The target is a DNA-binding protein from Paenibacillus, possibly a single domain of it.

Target sequence: MSQTSIPLPKTSRPAERAMNHVGITTLNQLTSVTEAELLRLHGMGPKAIRILKASLEEHGLTFANAKE

Starting nanobody, numbered sequentially along the chain: QVQLVESGGGLVQAGGSLRLSCAASGRTSRINRIGWFRQAPGKEREIVGAIRWSSGSTYYADSVRGRVTISRDYAQNTVYLQMNSLKPEDTAVYYCAASVVPTPIFSEDELFYFYWGQGTQVTVSS

Predicted starting complex, target first:
Amino acid sequence: MSQTSIPLPKTSRPAERAMNHVGITTLNQLTSVTEAELLRLHGMGPKAIRILKASLEEHGLTFANAKE
Amino acid sequence: QVQLVESGGGLVQAGGSLRLSCAASGRTSRINRIGWFRQAPGKEREIVGAIRWSSGSTYYADSVRGRVTISRDYAQNTVYLQMNSLKPEDTAVYYCAASVVPTPIFSEDELFYFYWGQGTQVTVSS
């Protein structure tokens, strides 16, 4: 099934800058990173993570699996 | 999640060659790119080049173009940095790093790379 780019939800300017710096500009790309990896970025906080997680779930998506 | 270990560093005379290895383990299916970076004493860390994990396509910084080659061994999850015509200016700690975000662009910004090895020292004597 083909996927089109799903835009990022509104969060905060620091969170947007953090994601842009690592090449994340769409919701789809978040499935390639774990919550822990994303939270380590400067400007990324728990509130932004909650917003992103909710948006992912709305589209049937999740962050990458943290299990090793 | 992804562990990287560099090896192959050492002392080499100017004009010589050296091959560095970057062994990846853990969740290696998450790797999008492997980049090689270096940091000379008193300088900022800089990219040397990178390779896309899946396709094998490569990028090289202008400062090393024509003298280095990056390649991959999928069977051993290892990326190599072959350096030729080494100069004293190439003396540095060399790091391999892994990015996980799929993106069409090569970036020289180390922020694109989430996982880093410990580094291996290369010393080029005159």
């Amino acid at each position: 099934m083909s996927q089109t780019s799903i835009p990022l939800p509104k969060t905060s300017r620091p969170a947007e800058r953090a994601m842009n710096h690592v090449g994340i500009t769409t919701l789809n790309q978040l499935t390639s990173v774990t919550e822990a990896e994303l939270l380590r970025l400067h400007g990324m906080g728990p509130k932004a993570i909650r917003i992103l997680k909710a948006s992912l779930e709305e589209h049937g998506l999740t962050f990458a699996n943290a299990k090793e | 999640q992804v562990q990287l270990v560099e090896s192959g560093g050492g002392l080499v005379q100017a004009g010589g060659s050296l091959r560095l290895s970057c062994a990846a383990s853990g969740r290696t299916s998450r790797i999008n790119r492997i980049g090689w970076f270096r940091q000379a004493p008193g300088k900022e860390r800089e990219i040397v080049g990178a390779i896309r994990w899946s396709s094998g396509s490569t990028y090289y910084a202008d400062s090393v173009r024509g003298r280095v080659t990056i390649s991959r061994d999928y069977a051993q999850n290892t990326v190599y940095l072959q350096m030729n015509s080494l100069k004293p200016e190439d003396t540095a700690v060399y790091y391999c790093a892994a990015s996980v975000v799929p993106t069409p662009i090569f970036s020289e910004d180390e922020l694109f790379y989430f996982y880093w090895g410990q580094g291996t020292q290369v010393t080029v004597s005159s």

All structures here are modeled, so every effect on binding is a prediction rather than a measurement.

Q: Binder L111, in the CDR3 loop, rests against target H21. What does L111E do?

A: The substitution is predicted to be tolerated, with no real gain or loss. Glutamate still lies against H21, which suggests that this contact does not require leucine. Binder F112 loses touch with target H21 and G23, while binder R27 meets target K67. The starting nanobody remains the working design.

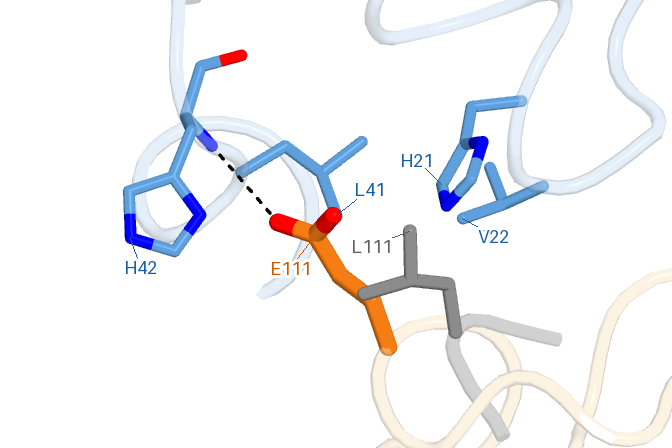
L111E near target H21, V22, L41 and H42, with the old side chain gray, the new one orange and target residues blue. In every panel, a dashed line is a polar contact in that particular model; a bond that most other predictions lack is treated as absent in the text.

Q: T103, also in CDR3, only brushes target Q29. How does T103M fare?

A: It is expected to reduce affinity and is dropped. The mutant cannot be placed reliably on the target. A long methionine may fit this loop less well than a compact threonine, though so faint a contact explains little.

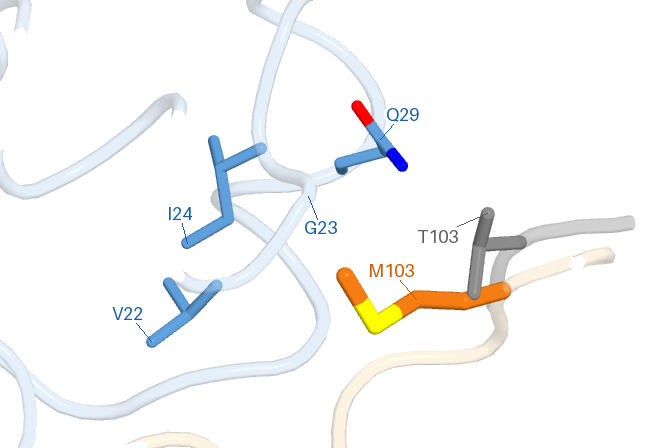
T103M beside target V22, G23, I24 and Q29.

Q: In CDR3, F112 covers target H21, V22 and G23, while Y115 lies against target E37 and hydrogen-bonds to it. What happens with F112G/Y115K?

A: The pair is predicted to be damaging and is not kept. No dependable complex emerges. Lysine could in principle pair with E37, but losing two aromatic rings probably costs more than the charge returns.

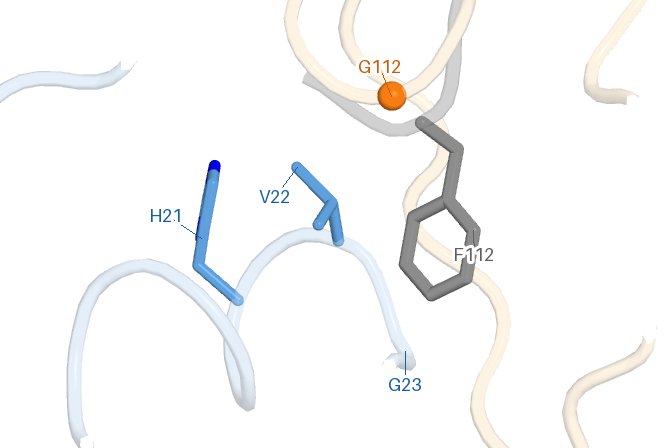
F112G with target H21, V22 and G23.

Q: V101 of CDR3 nestles against target I24 and Q29. What about V101P?

A: Expect a large reduction in affinity; valine stays. The model finds no convincing way to dock this mutant. Proline removes a backbone NH and restricts the chain right before binder P102, which may distort the stretch that meets target Q29.

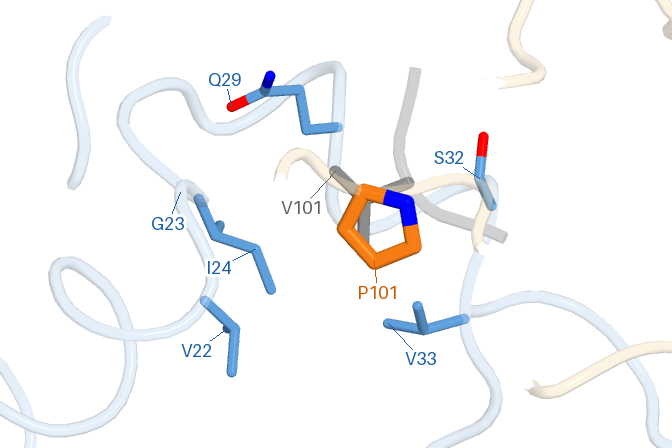
V101P among target V22, G23, I24, Q29, S32 and V33.

Q: R30, in CDR1, forms a salt bridge with target E37 and a hydrogen bond to the backbone of target S32. F112 sits over target H21 to G23. What follows from R30I/F112I?

A: This mutant is predicted to be severely damaging and is set aside. Its placement is uncertain. Isoleucine can make neither of arginine's polar bonds and lacks phenylalanine's flat face, so either loss could be responsible.

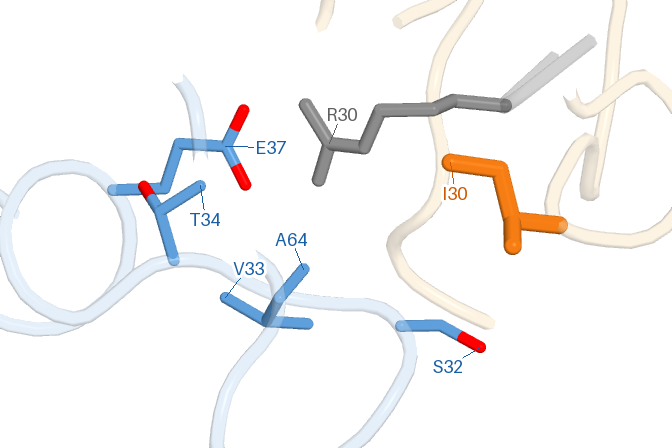
R30I near target S32, V33, T34, E37 and A64.

Q: V100, in CDR3, grazes target S32, V33 and E37. How does V100S compare?

A: Affinity is expected to fall, so the working design is unchanged. No reliable binding arrangement is found. Despite its light contacts, valine may shelter a nonpolar spot or support the loop in a way that polar serine cannot.

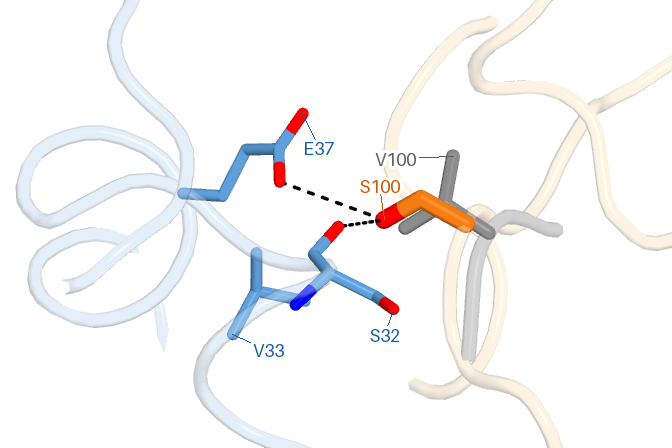
V100S facing target S32, V33 and E37.

Q: P102 of CDR3 hydrogen-bonds through its backbone to target Q29 and leans on target S32, while F112 spans target H21 to G23. What comes of P102N/F112Y?

A: The pair is expected to enhance affinity, and this mutant becomes the working design. N102 makes backbone hydrogen bonds to both Q29 and S32. Y112 contacts only V22, which binder V101 now reaches too. Replacing proline frees a backbone NH and may let the loop settle, while tyrosine preserves the ring. Neither substitution can claim the gain alone.

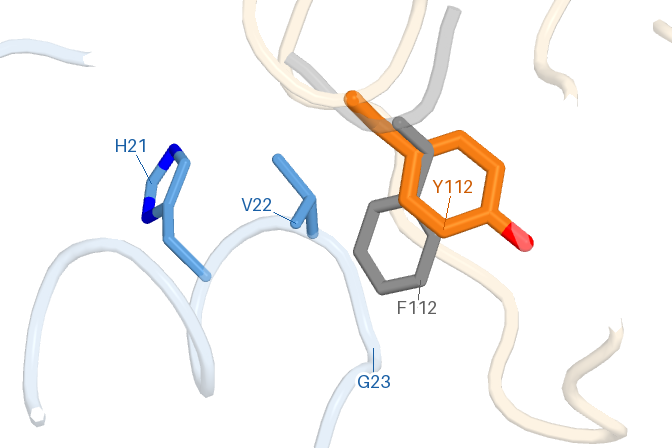
F112Y against target H21, V22 and G23.

Q: R27 of CDR1 hydrogen-bonds to the backbone of target N65, and Y115 to target E37. What is the effect of R27M/Y115N?

A: It is predicted to be highly damaging, and both original residues stay. The modeled complex is too uncertain to show new contacts. Methionine cannot donate arginine's hydrogen bond, and asparagine may be too short to stand in for tyrosine.

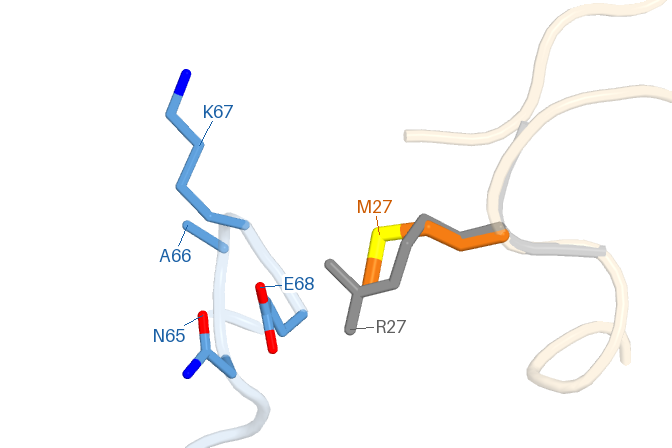
R27M, overlaid on the earlier design's pose, near target N65, A66, K67 and E68.

Q: In CDR3, P104 lightly touches target Q29, and F114 presses against target V22, V33, E37 and L41. Where does P104E/F114L lead?

A: This combination is predicted to be advantageous and is carried forward. E104 has no persistent contact with the target, and L114 only skims V22, E37, R40 and L41. The contacts do not explain the gain. A smaller hydrophobic side chain may fit more easily, or the loop may benefit from losing a proline.

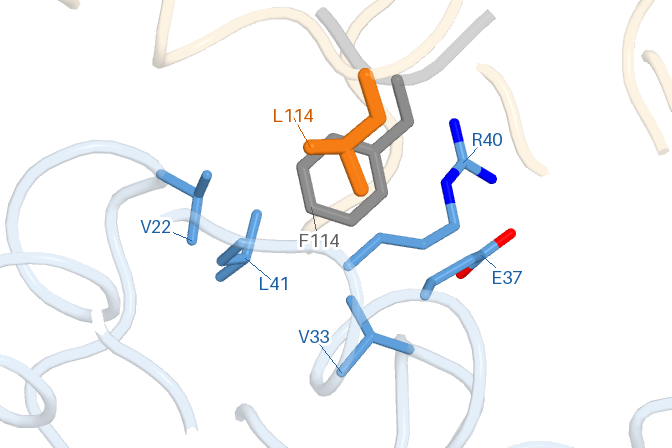
F114L amid target V22, V33, E37, R40 and L41.

Q: R30 still holds target S32 and E37, and Y112 rests on target V22. What does R30S/Y112I bring?

A: A steep drop in affinity is expected, and the mutant is discarded. It has no trustworthy position on the target. Serine is polar, but short and uncharged, so it cannot recreate the salt bridge. The ring at 112 disappears too, leaving the cause ambiguous.

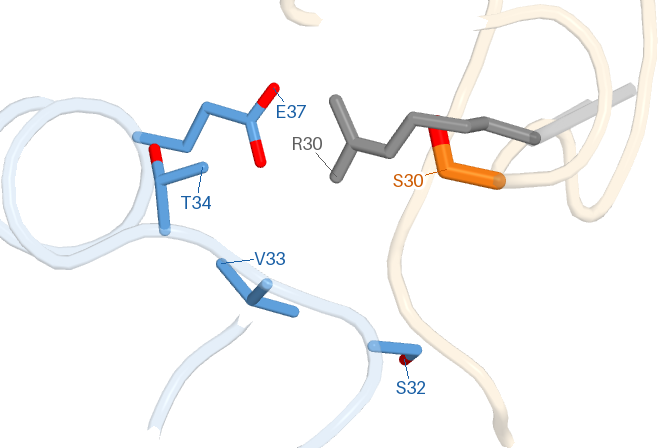
R30S near target S32, V33, T34 and E37.

Q: I105 of CDR3 makes glancing contact with target G23 and T25. What changes with I105E?

A: The substitution is expected to enhance affinity and joins the working design. E105 itself makes no lasting contact, but the loop's contacts shift. Binder V101 trades target V22 for G23 and Q29, and binder D109 comes against target H21. Hydrogen bonds from binder N102 to S32 and from binder T103 to the G23 backbone are lost. Glutamate probably suits a largely exposed position better than isoleucine, and may help the loop reseat.

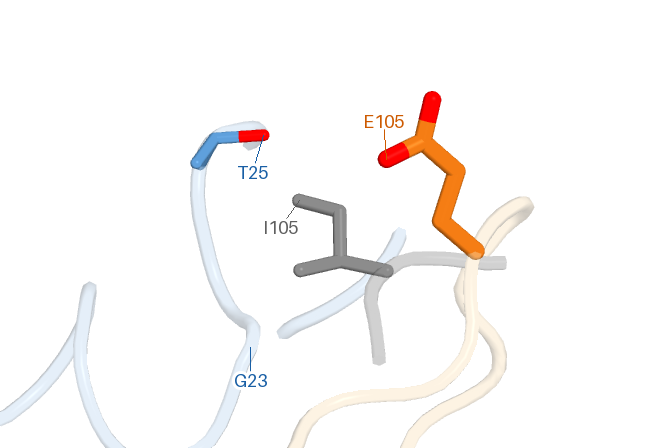
I105E beside target G23 and T25.

Q: Y112 now lies against target V22 and G23 and shares a backbone-to-backbone hydrogen bond with target H21. R30 keeps its bonds to target S32 and E37. How does R30L/Y112E turn out?

A: The prediction is heavy damage, so neither substitution is retained. No credible docking results. Leucine leaves E37 without its positive partner, and glutamate brings charge to a mostly nonpolar patch. Both are plausible causes.

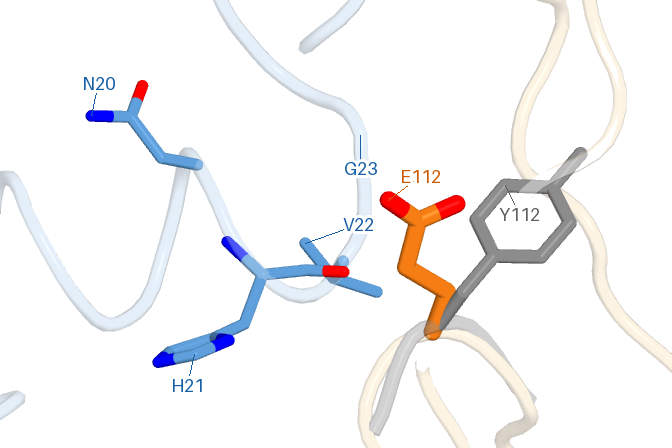
Y112E, superimposed on the earlier design's pose, with target N20, H21, V22 and G23.

Q: L111 touches target H21, and neighboring Y112 engages target H21, V22 and G23. What should we make of L111E/Y112G?

A: The mutant is expected to reduce affinity sharply and is left behind. E111 only grazes target V22, L41 and H42, and G112 scarcely reaches V22. Binder V101 slips from G23 and Q29 to V22, and binder T103 leaves G23. New backbone hydrogen bonds, from binder N102 to target S32 and binder L114 to target R40, do not compensate. Since L111E alone is tolerated in the starting nanobody, the missing ring is the likelier cause, although the background differs.

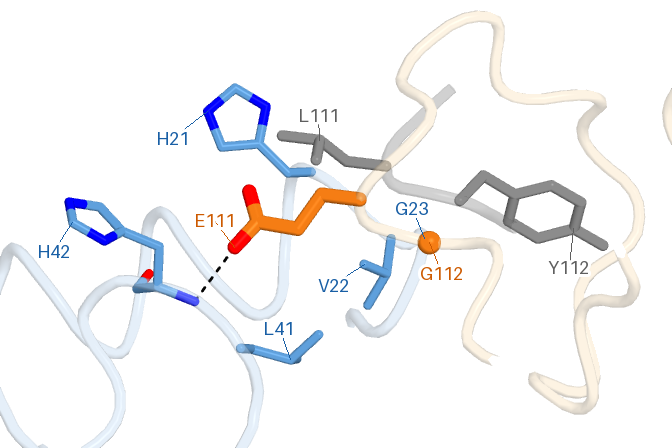
L111E/Y112G with target H21, V22, G23, L41 and H42.

Q: V100 sits just within reach of target S32, V33 and E37. What does V100T do?

A: It is predicted to be very damaging, and valine is kept. The model cannot settle on a bound arrangement. Threonine has nearly valine's shape but swaps a methyl for a hydroxyl. Together with the serine result, this suggests that the position needs nonpolar character.

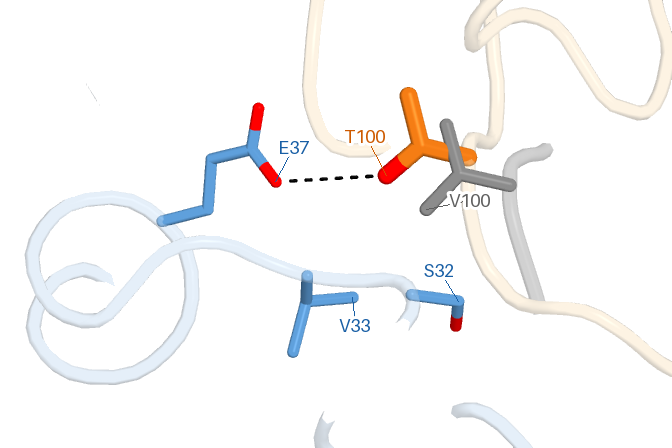
V100T next to target S32, V33 and E37.

Q: T103 now rests on target G23, and L114 on target V22 and E37. What results from T103I/L114W?

A: Affinity is expected to decline greatly, so the working design stands. I103 keeps the G23 contact, and W114 spreads over V22, V33, E37 and L41. However, binder V101 loses G23 and Q29, and binder D109 loses a hydrogen bond to target H21. The bulky ring may displace the rest of the loop, though I103 could also contribute.

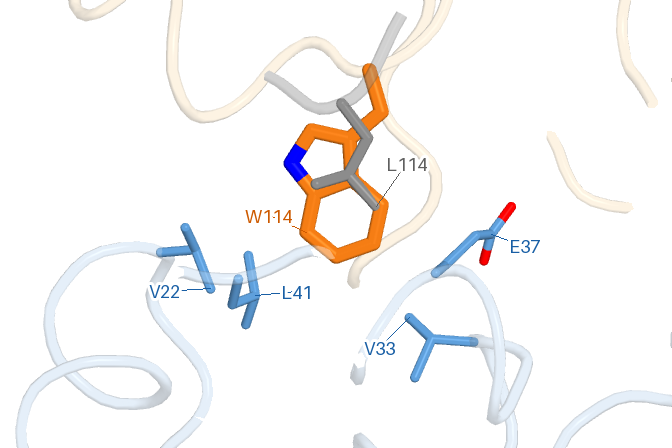
L114W against target V22, V33, E37 and L41.

Q: With T103 against target G23 and L114 against target V22 and E37, how does T103N/L114I perform?

A: These substitutions are predicted to be strongly damaging and are not adopted. The binding geometry is unresolved. Isoleucine branches closer to the backbone than leucine and may fit poorly, or asparagine may fail to replace threonine's close fit.

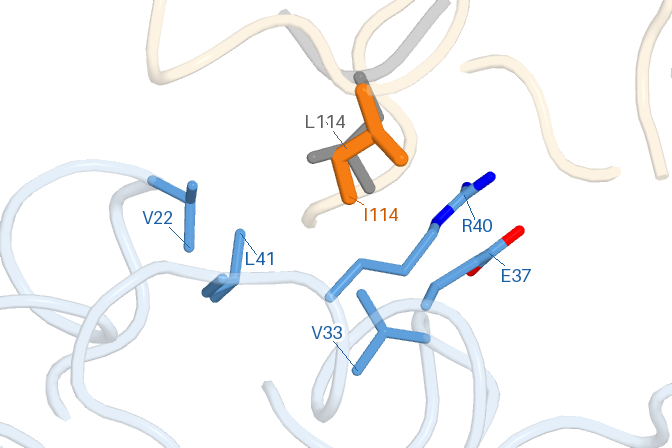
L114I near target V22, V33, E37, R40 and L41.

The best design overall carries P102N/P104E/I105E/F112Y/F114L. Its interface is modeled with confidence, and it is expected to bind far better than the starting nanobody.

Final sequence: QVQLVESGGGLVQAGGSLRLSCAASGRTSRINRIGWFRQAPGKEREIVGAIRWSSGSTYYADSVRGRVTISRDYAQNTVYLQMNSLKPEDTAVYYCAASVVNTEEFSEDELYYLYWGQGTQVTVSS

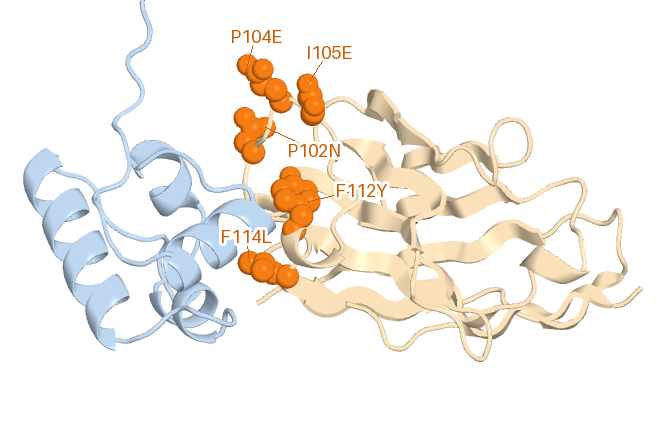
The whole final complex, with the target pale blue, the binder pale orange and side chains that differ from the start as orange spheres.

For this target, the predictions favor a CDR3 that covers target H21 to I24 and Q29, with polar anchors alongside. Binder R30 and Y115 hold target E37, and R30 also bonds to the S32 backbone. Binder Q1 and R27 reach the backbone of the target's tail, N65 to K67. The support for keeping R27, R30 and Y115 comes from their contacts and from paired substitutions only.

Within CDR3, the models prefer valine at 100 and 101, threonine at 103, an aromatic ring at 112 over target V22, and a medium-sized leucine at 114. Asparagine at 102 retains the backbone bond to target Q29, while D109 and L111 meet target H21. Glutamate suits 104 and 105, which make no steady contact, and is tolerated alone at 111.

The predictions argue against hydroxyl groups at 100, proline at 101, methionine at 103, and mutants that strip away the ring at 112 or the partners of target E37. They also caution against adding bulk at 114 simply to touch more of the target.